# Designing a minibinder for a Pseudomonas acetyltransferase-domain protein

The target is an N-acetyltransferase domain-containing protein from the Pseudomonas syringae group.

Target sequence: MDNENTEVNLEYKIDSALLVNLDKYRFRKSFDCGLPVISKYYHDNLKRALVSENVSCIGACSESAELIGFCTLTFSELDKARVKTFLPEGNIMPVVKVIKLAMLGVDVEYQGLGIGRALLMTAFQRVFKVHGEIPVKGIFLDAAPNAVGFYKALGFQELDEPDEHGSTPMFLHIKYVKAAVQAAAMGSSK

Starting binder sequence: MITLKEFKELYGGDPEEAKKSYREVLKMVFYSLYADKKGKKALTKKIDEEVEEIIEEEEKEEKA

Structure prediction before any mutation:
């Protein structure tokens, strides 16, 4: 949908401490990212998951203090058999520890502004920080059909054929997360 | 800014796949750095163009 009349007012910021700042923001009643599962999660589950500390969440917030984008991270596990061809080590535990990027959504009125990429970069930085404390082998996610090409370009590997709903399970080894974080660090300052 | 050459060394594998990843990583970096800027469509086009210019310049330097 082309909403040219609202472009001047579409400012946002990324809040990587969303839970700490949650009282400053409002959930957007009209939130719709174009993916029903993610839009429903936003309305029905996200606040409770945040307050209960069941997910790690990064937010994109408008200048009017509305939460207009988000992504969630949680610890997860994969059987070694699913990912072993993508792991360079030969000595791999039977259960592989990963971080799942479970949800990523940006309101349709704010799409096309790079917010999804900014959320993802911030998520990569968080995964890198977590890895420094408790090692993980990478990121796992289920990609919507229109996102598979984007994740493949970043180095995500398809683990299986799409499921009955069209989602493709994908995995990114931690070395690629490290490479992206190093690019961001050098770009910020010296 | 990490160079294309440095990124290829970290990425490993096929150089063309590394270049594709570097492009997307640069976009993620620039959009993240400008998150508190106005989110106009003109800004996004400028970022995408700057990323392509960086890659072109670095490829020239690799061949020199």
């Amino acid at each position: 949908m082309d909403n040219e009349n609202t472009e001047v007012n579409l400012e946002y910021k990324i809040d990587s401490a969303l839970l700490v700042n949650l009282d400053k923001y409002r959930f957007r009643k009209s939130f719709d990212c174009g993916l029903p599962v993610i839009s429903k999660y936003y309305h029905d589950n996200l606040k409770r998951a945040l307050v209960s500390e069941n997910v790690s969440c990064i937010g994109a917030c408008s200048e009017s203090a509305e939460l207009i984008g988000f992504c969630t991270l949680t610890f997860s596990e994969l059987d070694k058999a699913r990912v072993k061809t993508f792991l360079p080590e030969g000595n791999i535990m039977p259960v592989v520890k990963v971080i799942k990027l479970a949800m990523l959504g940006v309101d349709v009125e704010y799409q096309g502004l790079g917010i999804g990429r900014a959320l993802l970069m911030t998520a990569f930085q968080r995964v890198f920080k977590v890895h420094g404390e408790i090692p993980v082998k990478g990121i796992f996610l289920d990609a919507a059909p229109n996102a598979v090409g984007f994740y493949k370009a970043l180095g995500f590997q398809e683990l299986d054929e799409p499921d009955e709903h069209g989602s493709t399970p994908m995995f990114l080894h931690i070395k690629y997360v490290k490479a992206a974080v190093q690019a961001a660090a050098m770009g910020s300052s010296k | 800014m990490i160079t294309l050459k440095e990124f290829k060394e970290l990425y490993g594998g096929d150089p063309e796949e590394a270049k594709k990843s570097y492009r997307e990583v640069l976009k993620m970096v620039f959009y993240s750095l400008y998150a508190d800027k106005k989110g106009k469509k003109a800004l996004t086009k400028k970022i995408d163009e700057e990323v392509e210019e960086i890659i072109e310049e670095e490829e020239k330097e690799e061949k020199a």

All structures and binding outcomes here are computed predictions, not laboratory measurements.

## Candidate 1

Is L10R + Y31K predicted to strengthen or weaken binding? To weaken it greatly, so the starting design remains the current lead. Binder L10, in helix 1, rests against target A179, while binder Y31, in helix 2, covers target L113, G114 and R117. Putting charges on both patches may be costly, but the variant's placement is too uncertain to tell.

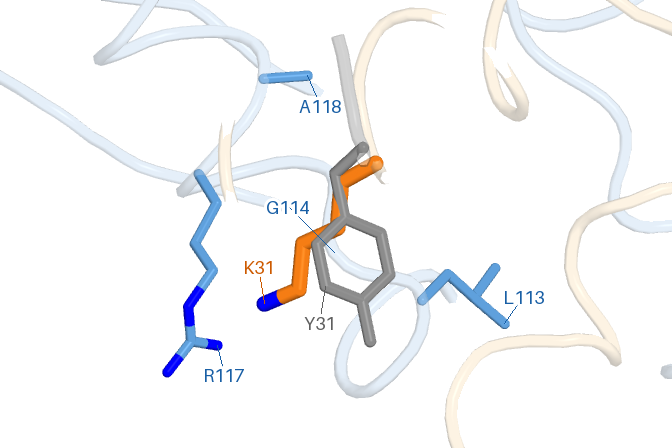
Y31K, laid onto the earlier design's pose, near target L113, G114 and R117, with the old side chain gray, the new one orange and target residues blue. Dashes in these pictures mark polar contacts in a single prediction; the description keeps to bonds found in a majority of the models.

## Candidate 2

Could Y11K + Y31N boost binding? No, it is predicted to reduce it. The binder loses two aromatic rings, including the one in helix 1 that meets target Y176. Again the model cannot place the binder reliably, so the new contacts are unknown.

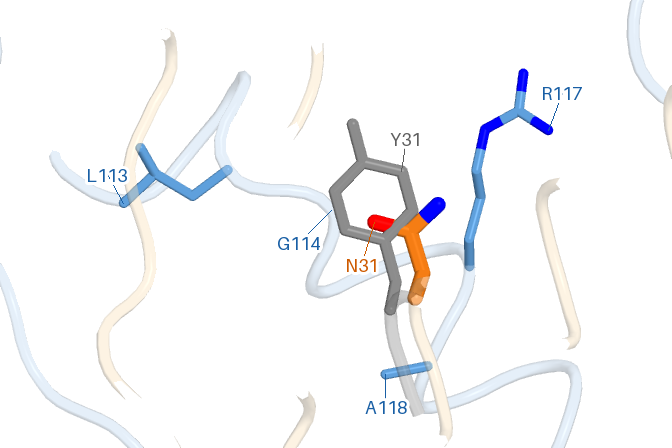
Y31N beside target L113, G114 and R117.

## Candidate 3

Does Y11R + K40S make a weaker binder? No, a stronger one is predicted, and it becomes the current lead. Binder R11 keeps the contact with target Y176 and adds A179, plausibly because arginine's long chain and flat tip can lie along both. In the loop after helix 2, binder position 40 only grazes the target before and after.

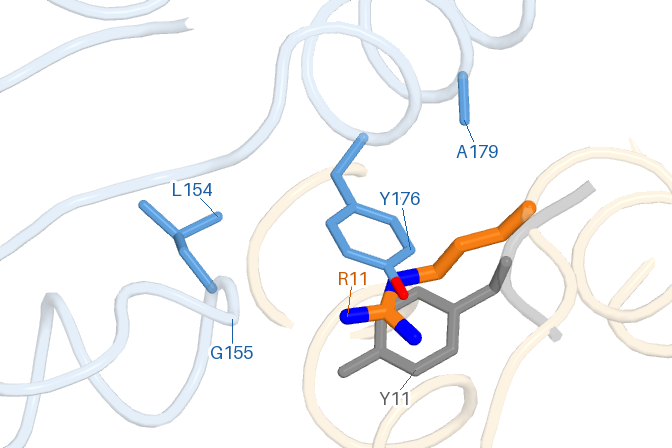
Y11R beside target Y176 and A179.

## Candidate 4

Is T3V + S32A expected to be beneficial, detrimental or neutral? Detrimental. Binder position 3 makes no lasting contact either way. In helix 2, A32 settles against target M121, which serine only brushed. However, binder L10 loses target Q182 and binder R11 loses target A179, which may outweigh that gain.

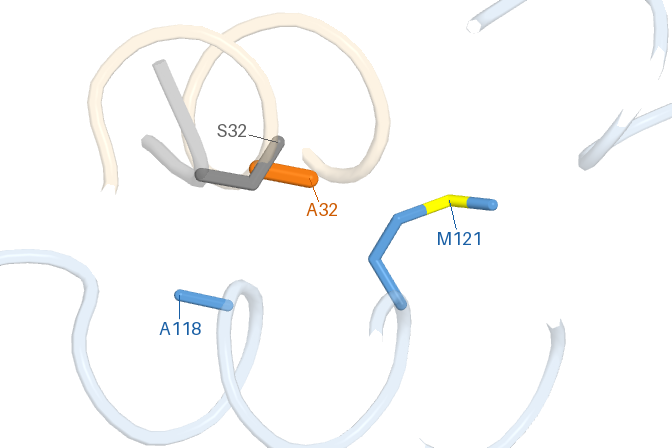
S32A beside target A118 and M121.

## Candidate 5

Is F7Y + V29A predicted to be the better binder? Yes, and both changes are carried forward. In binder helix 1, Y7 covers target A179 and A183 as phenylalanine did, and in helix 2, A29 still meets target A184. Binder S21 gains target L154 while binder E24 loses it. These similar contacts leave the improvement unexplained.

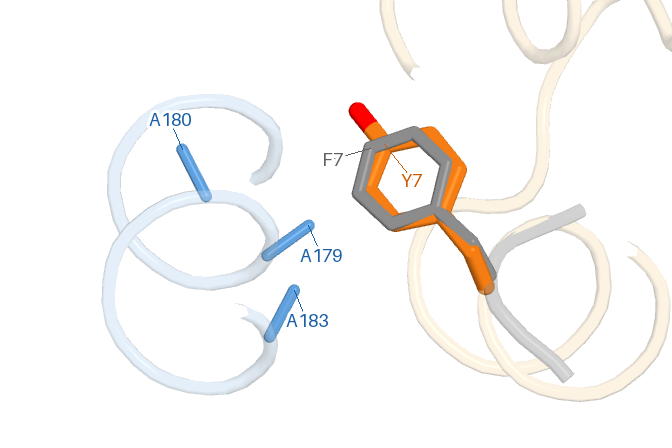
F7Y beside target A179, A180 and A183.

## Candidate 6

Is Y31A + T44N predicted to strengthen or weaken binding? To weaken it. Binder A31 gives up target L113 and picks up A118, while N44, in binder helix 3, hydrogen-bonds to the backbone of target G112. Target R117 switches its salt bridge from binder E24 to D48. Neither change can be blamed alone.

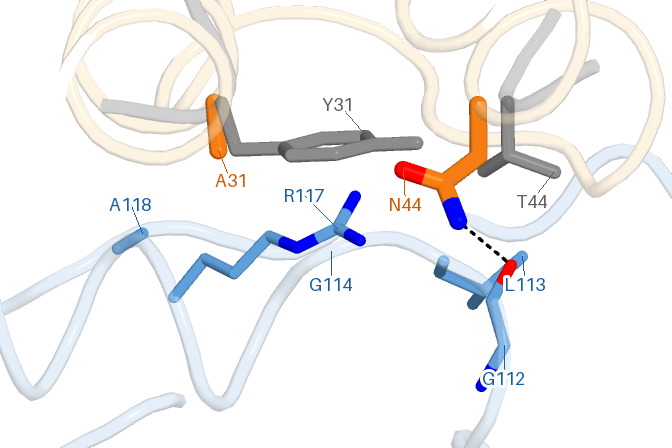
Y31A + T44N beside target G112, L113, G114, R117 and A118.

## Candidate 7

Could I2L + A35V + G39V boost binding? Yes, a gain is predicted, making this the current lead. Near the binder's N-terminus, L2 trades target M186 for Q182 and adds a backbone hydrogen bond to A183.

In the loop after helix 2, V35 adds target K13 to its contacts with Y12 and I14. V39 keeps glycine's backbone bond to target L10 and now nestles against L10, Y12 and L113. Binder D36 also gains a backbone bond to target Y12. Valine favors extended backbones, so it may help this loop line up along the target's strand.

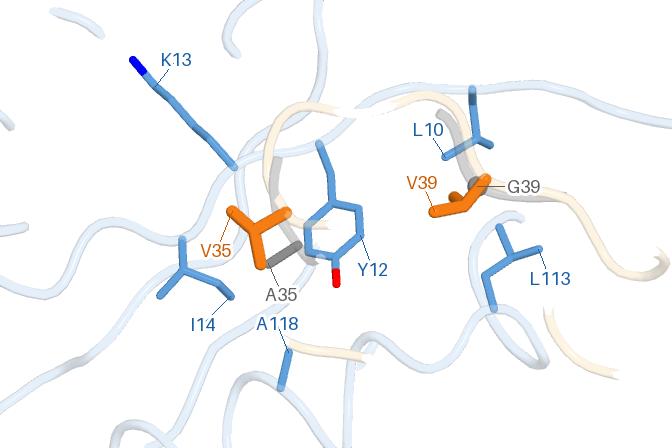
G39V + A35V beside target L10, Y12, K13, I14 and L113.

## Candidate 8

Does I54T + E58P make a weaker binder? Yes, a much weaker one is predicted. Neither position in binder helix 3 holds a lasting target contact, before or after. The cause may be internal: proline disrupts helices, and threonine offers less hydrophobic packing than isoleucine.

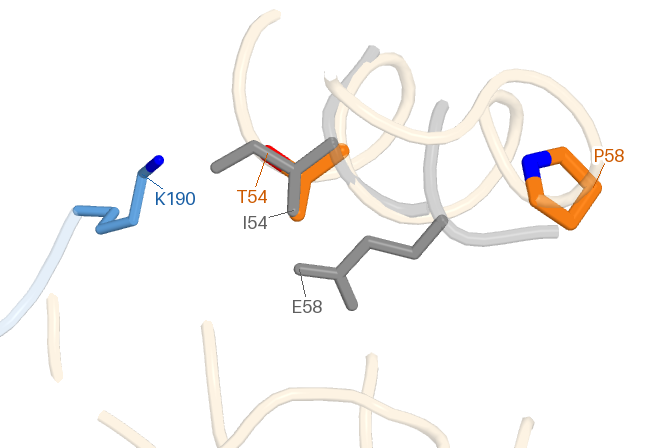
E58P + I54T, shown with target K190.

## Candidate 9

Is Y7F + K38Y expected to be beneficial, detrimental or neutral? Strongly detrimental. Binder F7 still covers target A179 and A183. In the loop, Y38 keeps target N9 but cannot form lysine's salt bridge to target E63. Binder R11 also loses target A179, so the damage may have several sources.

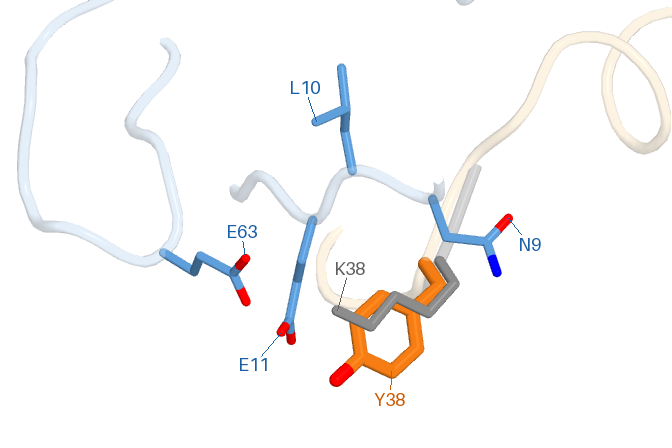
K38Y beside target N9, E11 and E63.

## Candidate 10

Is L10K + K27E predicted to be the better binder? No, it is predicted to be far worse. Binder K10 keeps target A179 and turns its packing against Q182 into a hydrogen bond. In helix 2, E27 replaces a like-charge encounter with target R117 with a salt bridge. These attractive pairings may not repay the loss of leucine's nonpolar bulk, or of binder M28's contact with target F124.

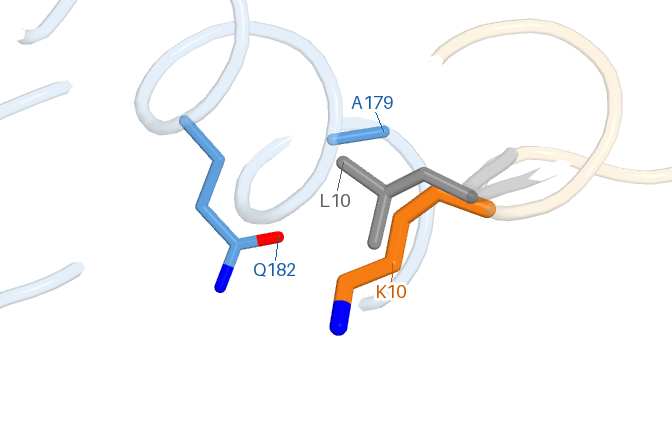
L10K beside target A179 and Q182.

## Candidate 11

Is Y31D + L33Y predicted to strengthen or weaken binding? Neither; predicted binding stays about level, and the current lead stands. In binder helix 2, D31 keeps target G114 and R117, while position 33 shifts from target M186 to S188. Binder D31 and D48 gain salt bridges to target R117, but binder E24 and K38 lose theirs to target R117 and E63. The gains and losses may cancel.

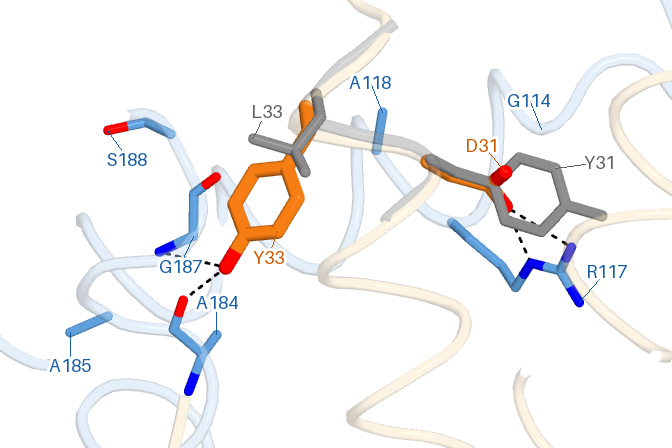
Y31D + L33Y beside target G114, R117, A184 and S188.

## Candidate 12

Could E24D + E58R boost binding? No, a large drop is predicted. In binder helix 2, D24 retains the salt bridge to target R117 and contact with L154, but loses F150 and A153. Glutamate's extra carbon may therefore matter for packing. Binder position 58 stays out of steady contact, though its charge reversal could contribute.

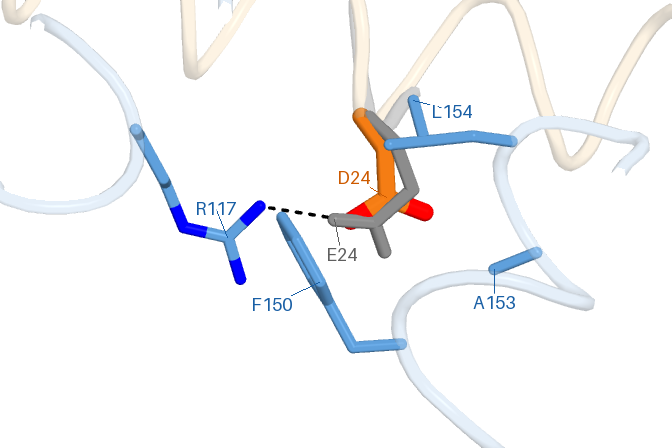
E24D beside target R117, F150, A153 and L154.

## Candidate 13

Does K27E + K38R + I54R make a weaker binder? Yes, predicted binding falls sharply. Binder E27 again pairs with target R117, and binder R54 reaches target M186. Binder R38 stays on target N9 but, despite its positive charge, misses E63. The binder's N-terminus also loses contacts with target A183 and A184, including a backbone bond, which may add to the cost.

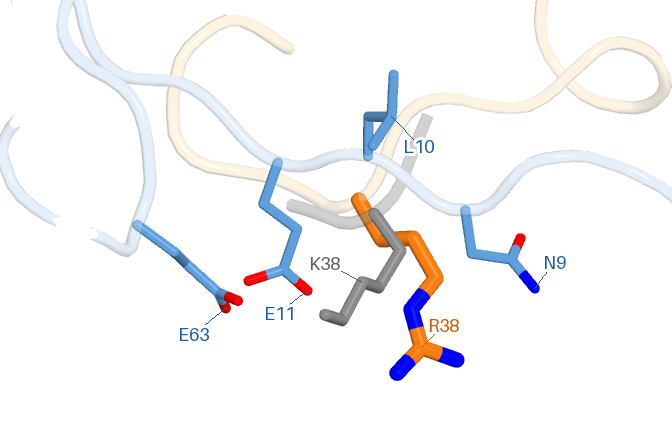
K38R beside target N9, E11 and E63.

## Candidate 14

Is K37Q + K38F expected to be beneficial, detrimental or neutral? Strongly detrimental. Binder position 37 only skims target L10, E11 and Y12 either way. Binder F38 keeps target N9 and loses the E63 salt bridge. Lysine seems well suited beside acidic target E11 and E63, although candidate 11 loses the same bridge with little predicted effect.

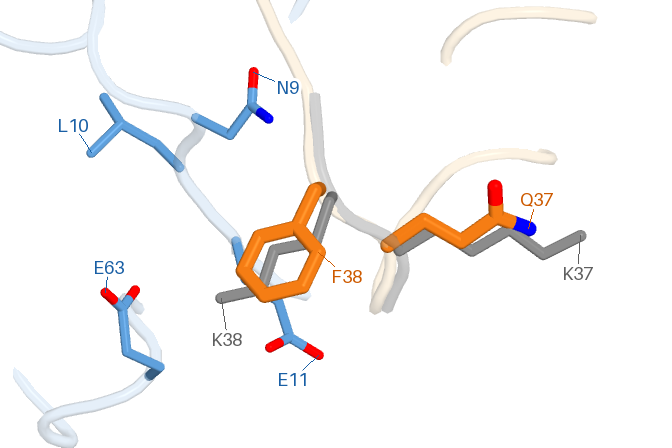
K38F + K37Q beside target N9, L10, E11 and E63.

## Candidate 15

Is Y22N + Y31V predicted to be the better binder? No, far worse, and its docking is uncertain. Binder Y31 meets target G114 and R117, whereas binder Y22 has no lasting target contact and may support the fold. Asparagine and valine are both relatively poor helix formers, so helix 2 could be destabilized.

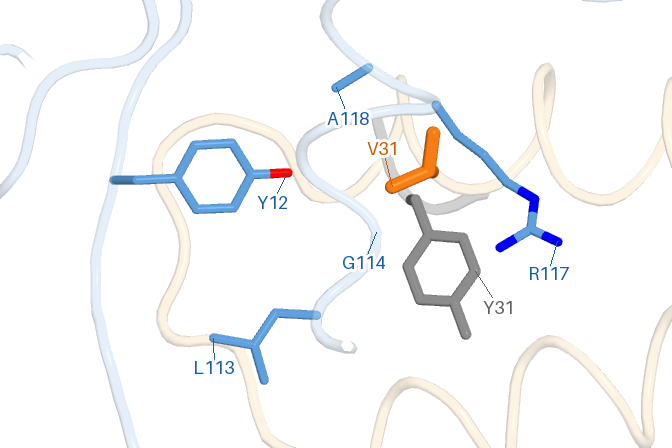
Y31V beside target L113, G114 and R117.

## Candidate 16

Is Y31A + D36G predicted to strengthen or weaken binding? To strengthen it, giving a new current lead. Binder A31 still touches target G114 and R117, and G36 preserves the backbone bond to target Y12. Target R117 again swaps binder E24 for D48 as its salt-bridge partner. Glycine may let the loop settle more easily. Y31A also appears in the unsuccessful candidate 6, so its value may depend on the surrounding sequence.

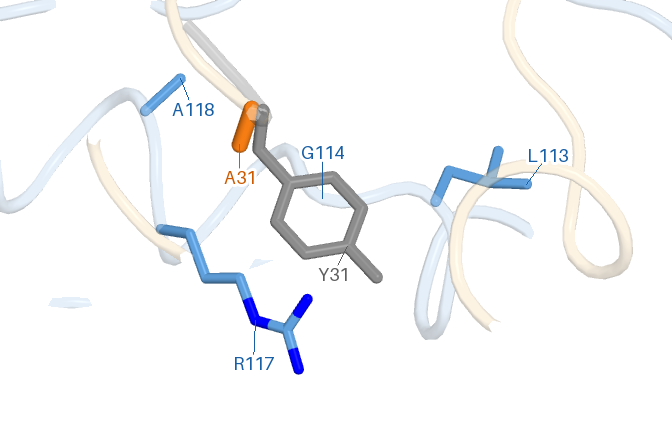
Y31A beside target G114, R117 and A118.

## Candidate 17

Could M1I + R11K + D48M boost binding? No, it is predicted to reduce it. Binder I1 keeps target A184 but loses the backbone bond to A185. Binder K11 holds target Y176 without reaching A179. In helix 3, uncharged M48 only grazes target R117, which pairs with binder E24 again. Any of these losses could matter.

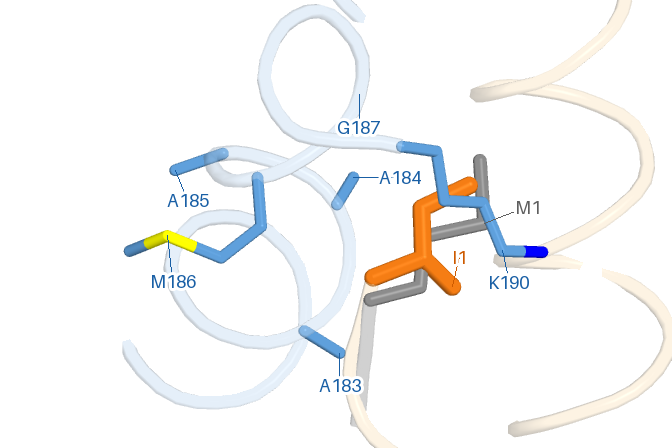
M1I beside target A184, A185 and M186.

## Candidate 18

Does A31R + V35Q make a weaker binder? Yes, a weaker one is predicted, and the current lead stands. Binder R31 gains a hydrogen bond involving backbone with target Y12, but brings positive charge close to target R117. Binder Q35 bonds to the backbone of target I14 while losing K13, and binder V39 loses its packing on target L10. Repulsion and looser packing may outweigh the new bonds.

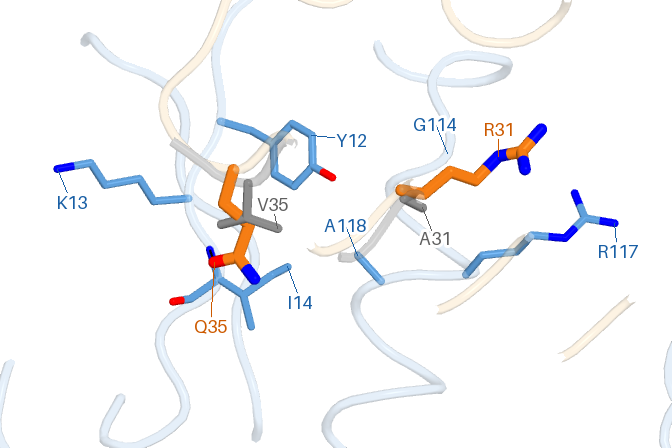
A31R + V35Q beside target Y12, K13, I14, G114 and R117.

## The resulting design

Candidate 16 is the best overall, with a confidently modelled interface and far better predicted binding than the start. It carries I2L + F7Y + Y11R + V29A + Y31A + A35V + D36G + G39V + K40S.

Final binder sequence: MLTLKEYKELRGGDPEEAKKSYREVLKMAFASLYVGKKVSKALTKKIDEEVEEIIEEEEKEEKA

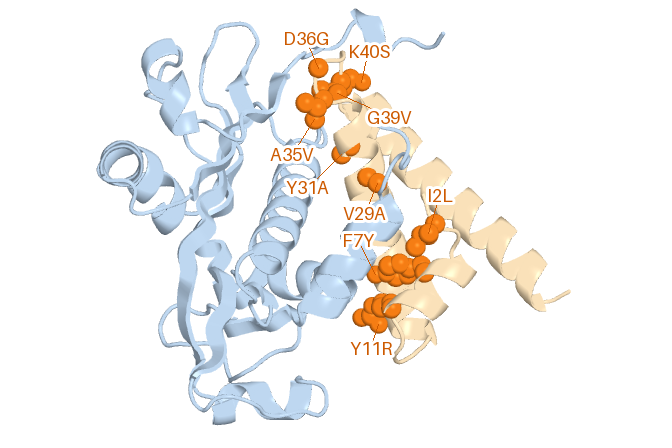
The final complex, with the target pale blue, the binder pale orange and side chains that differ from the start as orange spheres.

## What this target wants from a binder

Changes always come in groups here, so single-position preferences are inferences.

Along the target helix from Y176 to A184, the predictions favor mostly nonpolar cover from binder M1, L2, Y7, L10, V25 and A29. At binder position 11 they favor arginine, which reaches both target Y176 and A179.

In the center, binder M28, never varied, supplies a long hydrophobic side chain against target R117, L120, M121 and L154. The favored designs keep glutamate at binder position 24, against target F150 and L154, and an acidic partner for target R117, finally binder D48. A small alanine can serve at binder position 31.

Along target residues 10 to 14, the predictions favor binder valines at 35 and 39, backbone hydrogen bonds from 36 and 39, and lysine at 38.

They disfavor positive charge at binder positions 10 and 31, aromatics or arginine at 38, and possibly disturbances to the fold at 22, 54 and 58. An added salt bridge is no guarantee: both K27E candidates form one with target R117, and both are predicted to bind far worse.